# Reading the interface of a minibinder for an Oscillospiraceae RNA-binding protein

The target is an RNA-binding protein from Oscillospiraceae, or possibly one domain of it.

Target sequence: MELKGVVAKSAAGHDKDSFYLVVRDDGEFCYIADGRRRKLEKPKRKNKKHLKPTKTVVDVSSVKTDKQLRGILKAFNNSSEED

Starting binder: SPEVSWSELREALRVAKRAAPPLLERLERAAREGDPDEFMLSLIKLGMRLENDEKYEPYSPIFQKAFNQFIAIEDEAEKLEFIRRVEELIKEVR

Computed backbone of the complex, before any changes:
Amino acid sequence: MELKGVVAKSAAGHDKDSFYLVVRDDGEFCYIADGRRRKLEKPKRKNKKHLKPTKTVVDVSSVKTDKQLRGILKAFNNSSEED
Amino acid sequence: SPEVSWSELREALRVAKRAAPPLLERLERAAREGDPDEFMLSLIKLGMRLENDEKYEPYSPIFQKAFNQFIAIEDEAEKLEFIRRVEELIKEVR
């Protein structure tokens, strides 16, 4: 399943329980960013089985900056309401 | 163009009034204050809230479409016009 643009929760590793935007999908792997530790210019490669997709799909071509990405993901993270 | 239908958005806002009144009020406040970041956040949250209710789930994609249309706007005056138009729709369904 193509995941580009999907907002997904990580199920594993140091990224566990945080939300990310899938900025690229190469078939078996996805590349994720959150505009914080995983910046748009250096997304992290993740196995799709370690991601829990939400139903939210973002037009990746419209996401130009890490600040914009952080703003989008604020809706998904409980702690983002404090920011 | 792939723009949101204003009649579809009006109906989705009417649904949001029933399904999530505090979140609709948050969207309206963001629109009135002209706060693009809070406006964007409220659209996302409305889509998320409606998708969790089987009765209202069909309206969630309309908010997602509006959100994606909004973030694609690069011109600030056009962004403010989009916000103003949505505020007008919210007033129509109150």

All structures and binding outcomes here are computed predictions, and none comes from a laboratory measurement.

## Helix 4 and its neighboring loop

Q: Binder Q64 hydrogen-bonds to the backbone of target K55 and V57, and binder F67 packs against target V58 and I72. True or false: with Q64K and F67I, the binder is predicted to bind less well than the reference (the best design so far, here the starting binder).

A: True, it is predicted to bind far less well. The lysine keeps only the bond to target K55, and the isoleucine finds no lasting contact. Both losses may contribute.

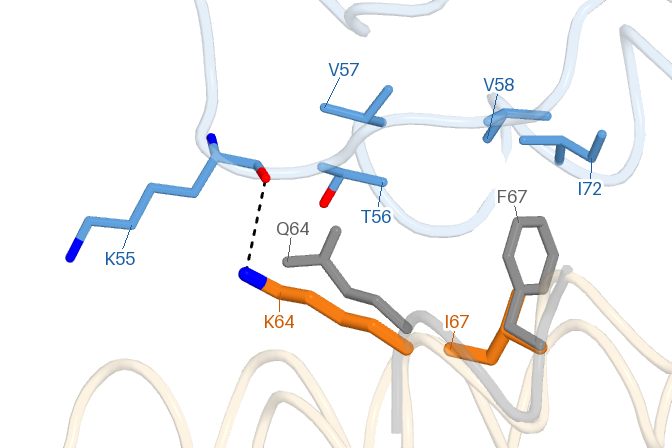
Q64K and F67I near target K55, V57, V58 and I72, with old side chains in gray, new ones in orange and target residues in blue. Only one of the repeated predictions is pictured each time, with dashes for its possible hydrogen bonds; the discussion ignores those that don't recur across predictions.

Q: Binder E74, in a loop, forms a salt bridge with target K64. Is E74L predicted to be beneficial, detrimental or neutral?

A: Detrimental. Leucine only grazes the lysine and has no charge to pair with it, so the lost salt bridge is the likely cost.

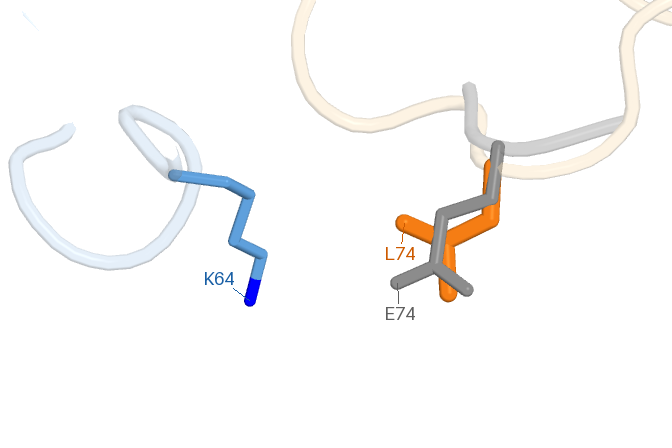
E74L beside target K64.

## Helix 3 and the flanks of the site

Q: On helix 3, binder I44 rests against target I72, A75 and F76, and binder E51 against target K55. Are I44M and E51D tolerated without loss of predicted affinity?

A: No, predicted affinity drops. Methionine reaches the same three residues and aspartate gains a salt bridge with target K55, so the contacts do not explain the decline.

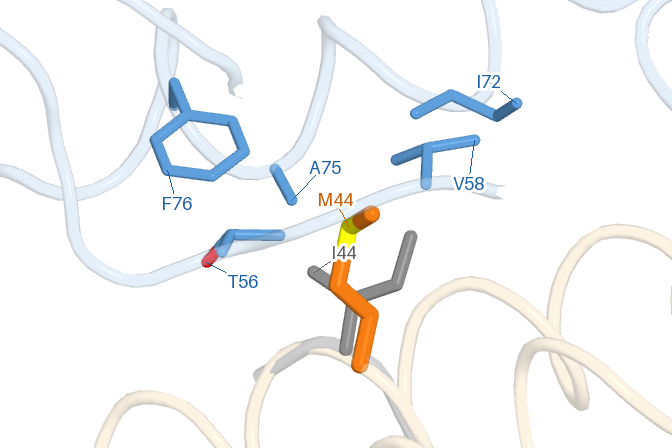
I44M with target I72, A75 and F76.

Q: Binder K45 lies against target A75 and forms a salt bridge with target E81, while binder E51 touches target K55. Is the K45R, E51K mutant predicted to be a worse binder than the reference?

A: Yes, it binds worse in the model. Arginine loses the salt bridge and only brushes target K74, A75 and N78. The new lysine still touches target K55, bringing like charges together. Either change could be responsible.

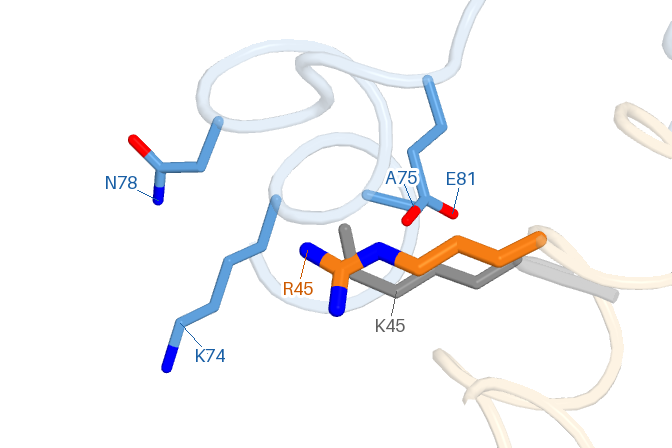
K45R near target K74, A75, N78 and E81.

Q: Binder P22, in helix 2, has no regular contact with the target. Is P22G likely to harm predicted binding?

A: No, it is likely neutral. Glycine makes no contact either, and any added flexibility seems to matter little. The reference stays unchanged.

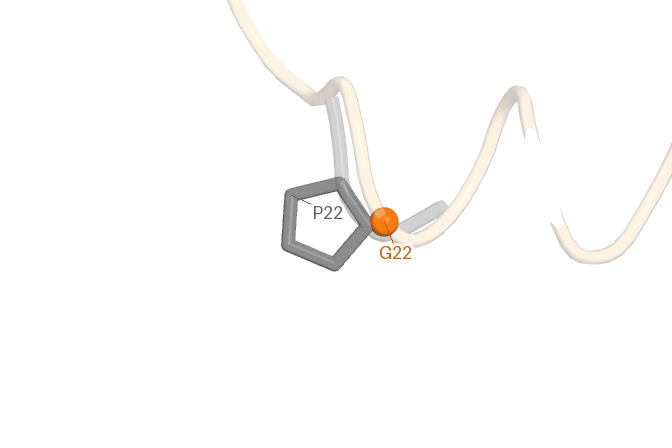
P22G, with no target residue close enough to draw.

Q: Binder M48 covers target A75 and F76, and binder E57 forms a salt bridge with target K55. True or false: with M48A and E57D, the binder is predicted to bind less well than the reference.

A: True, predicted binding weakens. Neither shortened side chain holds a contact, and binder I44 loses target I72. Binder N52 picks up a hydrogen bond to target K55, apparently too little to make up for the lost packing and salt bridge.

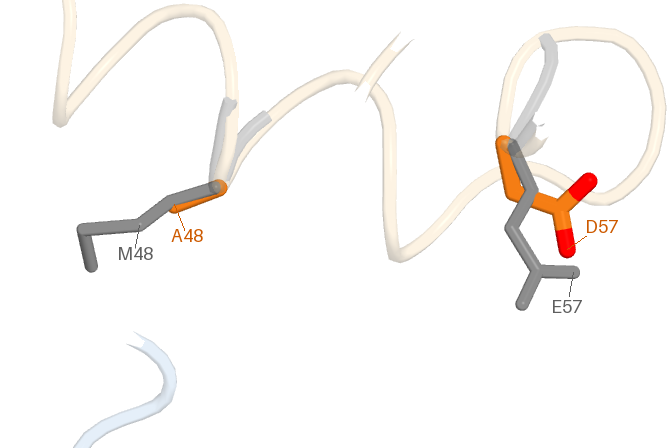
M48A and E57D, with the old binder laid onto the new pose and no target residue close enough to draw.

## The target's acidic tail and nonpolar patch

Q: Binder L23, in helix 2, makes no lasting target contact, and binder I71, in helix 4, sits against target S62. Choose one label for the predicted effect of L23R with I71L: beneficial, detrimental or neutral.

A: Beneficial, and this mutant becomes the reference. Arginine forms a salt bridge with target D83 and a hydrogen bond to the backbone of target E82, while binder R26 pairs with target E81. Leucine keeps target S62 and adds I72. Positive charge plausibly suits the acidic tail, and leucine may fit the nonpolar patch better, but their effects cannot be separated.

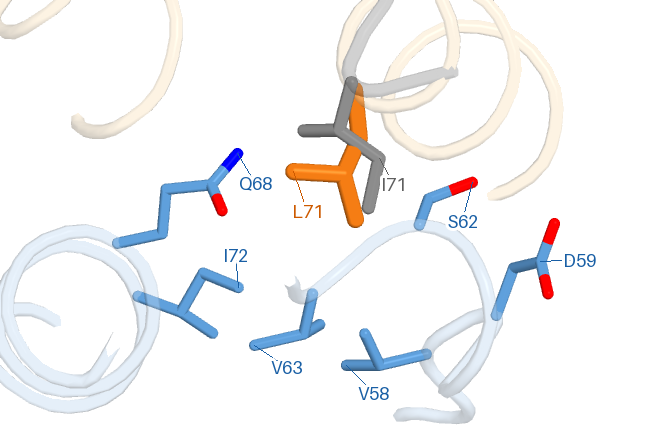
I71L among target V58, S62, Q68 and I72.

Q: In the new reference, binder M40 touches target I72, while binder Q64 lies along target T56 and V57 and hydrogen-bonds to the V57 backbone. Are M40F and Q64R tolerated without loss of predicted affinity?

A: No, some predicted affinity is lost. Phenylalanine still meets target I72, but binder I44 loses target I72 and F76. Arginine bonds to the backbone of target K55 in place of V57. The bulkier pair may disturb the central packing.

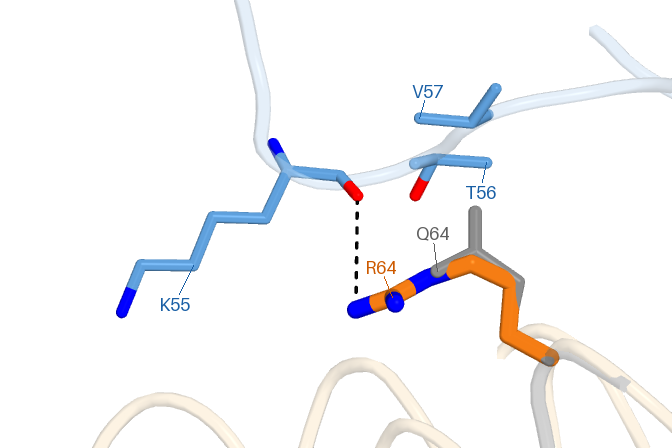
Q64R beside target K55, T56 and V57.

Q: Binder L41 packs against target K74 and A75, and binder F67 against target V58 and I72. Is the L41F, F67M mutant predicted to be a worse binder than the reference?

A: No, it is expected to bind about the same, and the reference is kept. Phenylalanine preserves both of leucine's contacts, and methionine holds target V58, though not I72. Large nonpolar replacements seem acceptable here, at least as a pair.

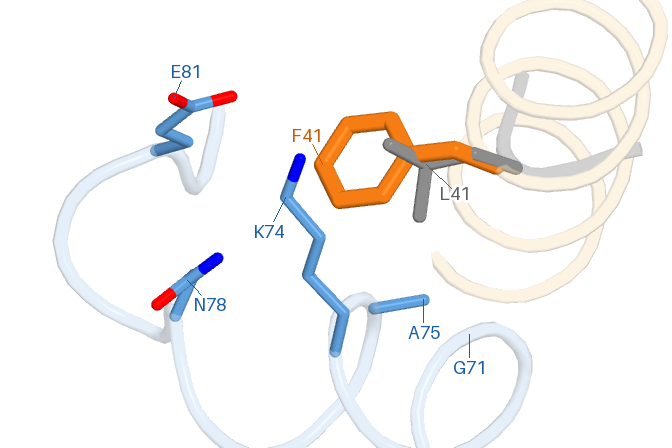
L41F near target G71, K74 and A75.

Q: In this reference, binder P22 just grazes target D83. Is P22G likely to harm predicted binding in this setting?

A: No, it is likely neutral, and it is not adopted. Glycine makes the same glancing contact, suggesting that this side chain contributes little.

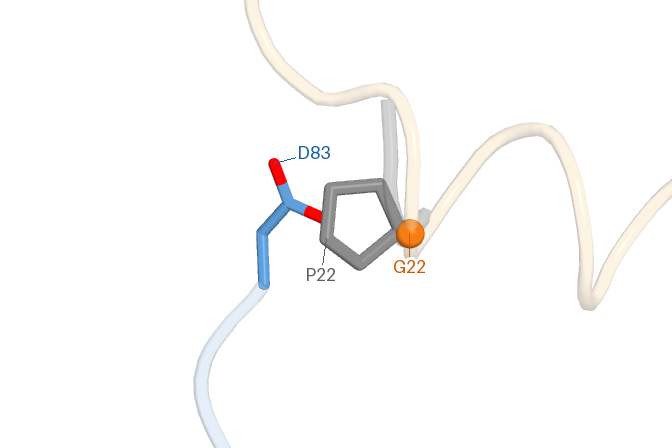
P22G near target D83.

Q: Binder I44 contacts target I72, A75 and F76, and binder K45 contacts target A75. True or false: with I44T and K45R, the binder is predicted to bind less well than the reference.

A: True, the model has it binding less well. Both new residues touch only target A75. Threonine, smaller and more polar than isoleucine, probably covers the nonpolar patch poorly, though arginine may share the blame. A new salt bridge from binder R49 to target D83 does not rescue the mutant.

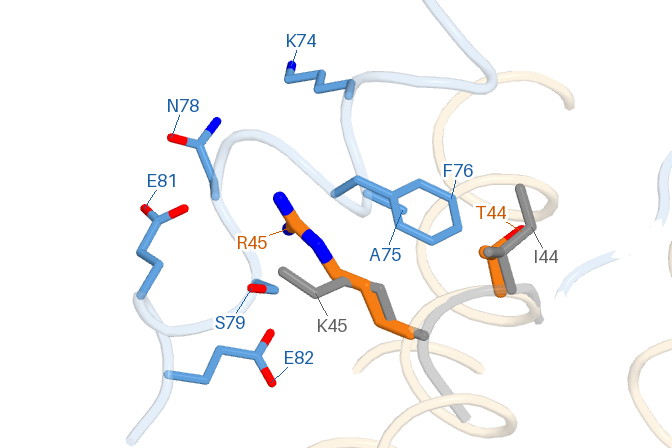
K45R and I44T near target K74, A75, F76 and E81.

Q: Binder M40 and F67 both rest on target I72, and the phenylalanine also meets target V58. Is M40K with F67L predicted to be beneficial, detrimental or neutral?

A: Strongly detrimental. The model cannot place the binder reliably, so no new contacts can be described. A charge against nonpolar target I72, together with the loss of an aromatic ring, may undermine the core of the interface.

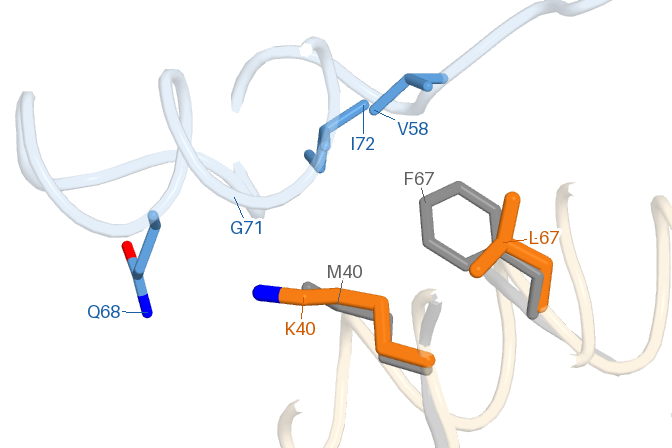
M40K and F67L with target V58, Q68, G71 and I72.

Q: Binder S42, in helix 3, has no consistent target contact. Is S42Y tolerated without loss of predicted affinity?

A: Yes, predicted affinity even improves, and S42Y joins the reference. Tyrosine makes only faint contact with target D83, and the salt bridge from binder R26 to target E81 disappears. The gain belongs to this single mutation, but the contacts leave it unexplained.

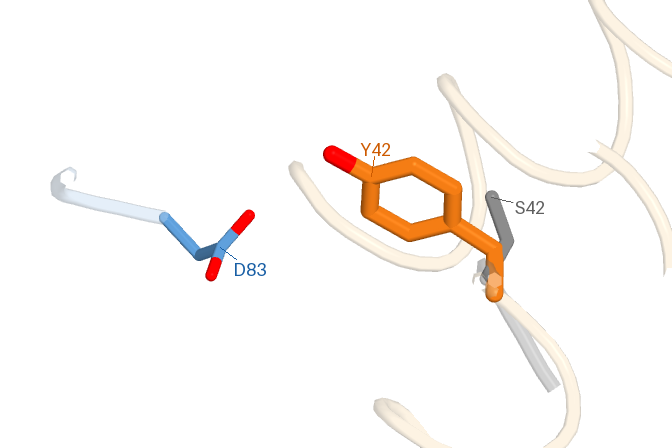
S42Y near target D83.

## Where helices 3 and 4 meet the target

Q: Binder M48 lies over target A75 and F76, and binder L71 over target S62 and I72. Is the M48L, L71P mutant predicted to be a worse binder than the reference?

A: Yes, far worse, and no trustworthy binding pose emerges. Proline lacks the backbone NH that a helix needs and may distort helix 4, although M48L is not tested alone.

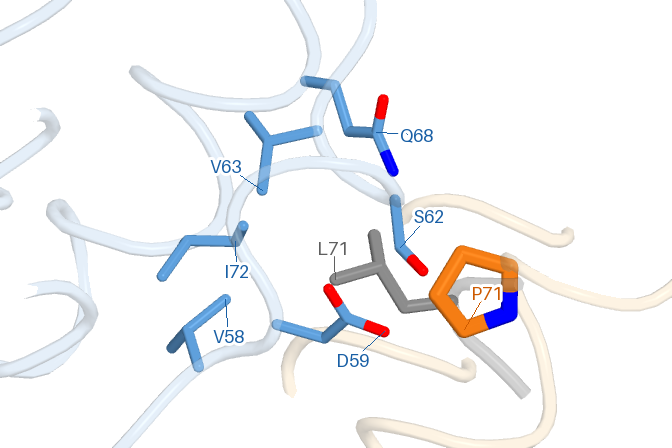
L71P among target V58, S62, Q68 and I72.

Q: In the current reference, binder F67 packs against target V58. Is F67I on its own likely to harm predicted binding?

A: Yes, it is likely harmful. Isoleucine holds no contact, and binder M40 loses target I72. Since methionine keeps target V58 in the L41F, F67M mutant, this position probably needs reach more than an aromatic ring.

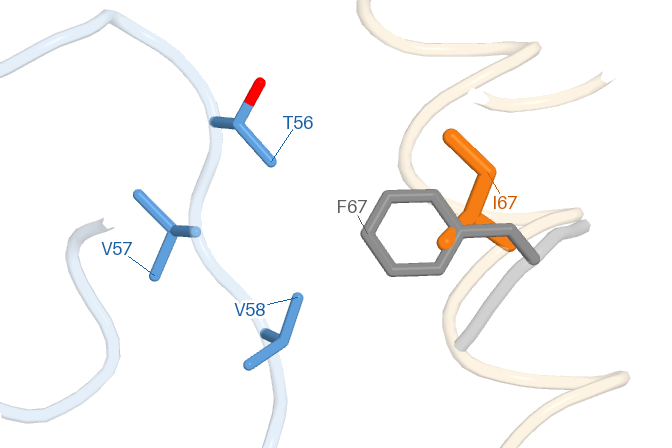
F67I beside target T56, V57 and V58.

Q: Binder L41 contacts target K74 and A75, and binder E74 pairs with target K64. True or false: with L41G and E74Q, the binder is predicted to bind less well than the reference.

A: True, predicted binding is much weaker. Glycine scarcely reaches target A75, and binder M48 loses that residue too. Uncharged glutamine cannot keep the salt bridge, echoing E74L. Lost packing and lost charge probably add up, and glycine may also loosen helix 3.

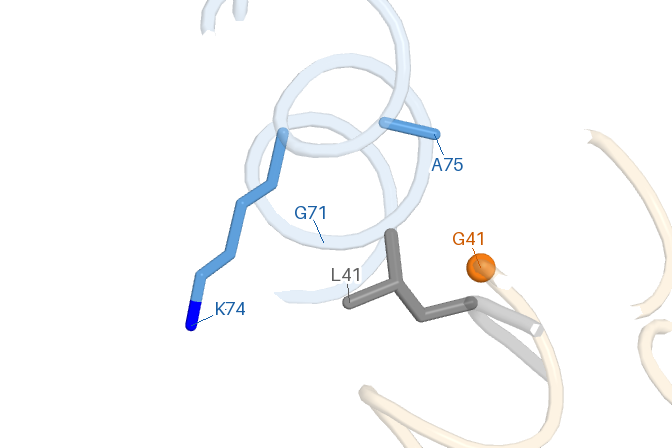
L41G near target G71, K74 and A75.

Q: Binder E51 touches target K55, and binder L71 touches target S62 and I72. Choose one label for the predicted effect of E51D with L71F: beneficial, detrimental or neutral.

A: Detrimental, by a wide margin. Aspartate stays against target K55, and phenylalanine adds target V63 and Q68 to leucine's partners, so the contacts give no clear reason. The ring may be too bulky, but E51D also appears in an earlier mutant predicted to be weaker.

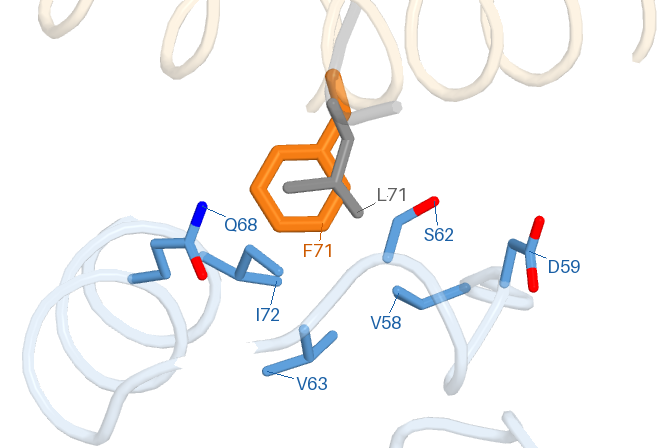
L71F among target S62, V63, Q68 and I72.

## Polar contacts at the rim

Q: Binder K45 now touches target A75 and forms a salt bridge with target D83, while binder E57 has no stable contact. Are K45E and E57L tolerated without loss of predicted affinity?

A: No, predicted affinity falls sharply. Glutamate keeps target A75 but loses the salt bridge, and leucine only skims target K55. Repulsion between the new glutamate and the target's acidic tail is a plausible cause, though E57L may contribute.

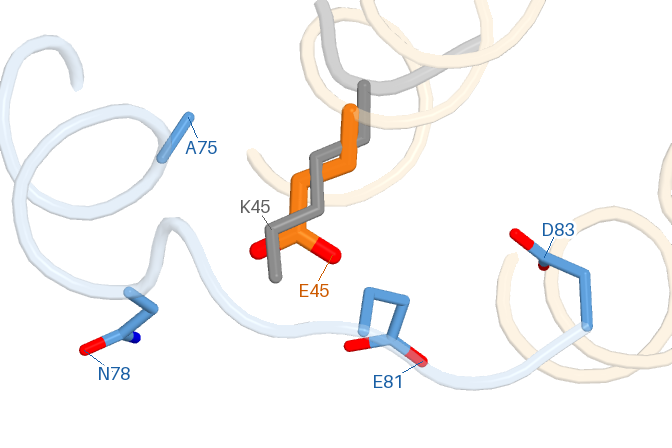
K45E near target A75, N78, E81 and D83.

Q: Binder E51 rests against target K55, while binder Q64 lies along target T56 and V57 and hydrogen-bonds to the V57 backbone. Is the E51N, Q64N mutant predicted to be a worse binder than the reference?

A: No, it is predicted to bind better and becomes the reference. Binder N51 stays against target K55, binder N64 keeps the backbone bond, and binder E57 regains its salt bridge with target K55. Short, neutral amides may fit this edge well, but neither mutation can be credited alone.

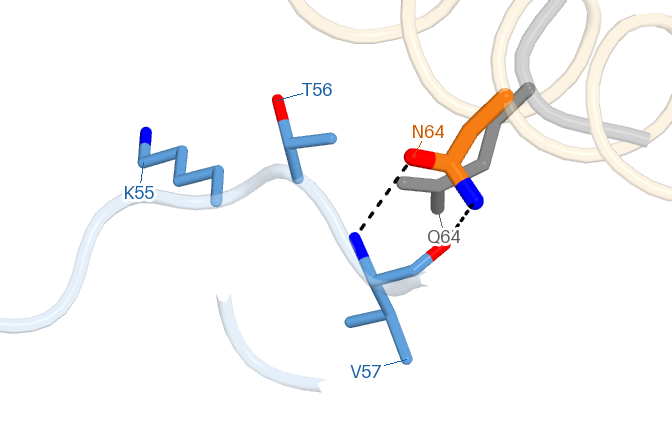
Q64N beside target K55, T56 and V57.

## What the target wants from a binder

The best design carries L23R, S42Y, E51N, Q64N and I71L. It is predicted to bind far better than the starting binder, with a confidently modelled interface.

Final binder: SPEVSWSELREALRVAKRAAPPRLERLERAAREGDPDEFMLYLIKLGMRLNNDEKYEPYSPIFNKAFNQFLAIEDEAEKLEFIRRVEELIKEVR

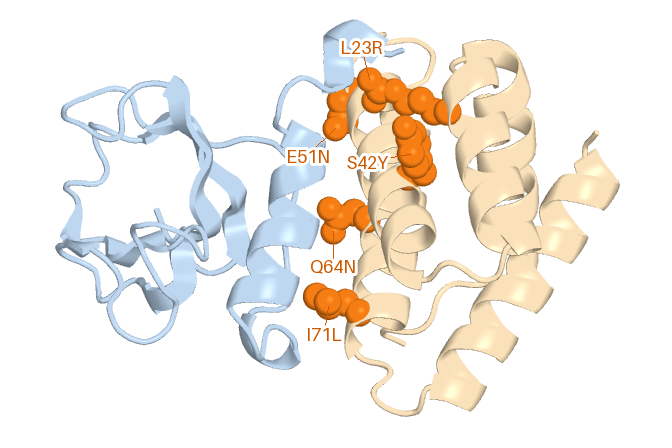
The final complex, with the target in pale blue, the binder in pale orange and side chains that differ from the start as orange spheres.

The predictions favor a nonpolar core over target V58, I72, A75 and F76, supplied by binder M40, L41, I44, M48, F67 and L71. Position 67 seems to need a long nonpolar side chain, and leucine appears in the best designs at 71. Mutants that strongly shrink core residues, add charge there, or put proline or phenylalanine at 71 all fare worse, though always with a second mutation present.

Along the target's K55 to D59 loop, the predictions favor neutral amides at binder 51, 64 and 68, with the last two bonding to the target backbone. Mutants with lysine or arginine at 64, or aspartate or lysine at 51, are predicted to be weaker.

At the rim, the models favor glutamate at binder 74 for target K64 and at binder 57 for target K55. Toward the acidic tail, they favor binder R23 and K45, along with the unexplained Y42. The predictions argue against removing the charge at binder 74 or reversing it at 45, and against assuming that a design with more contacts will be predicted to bind more tightly.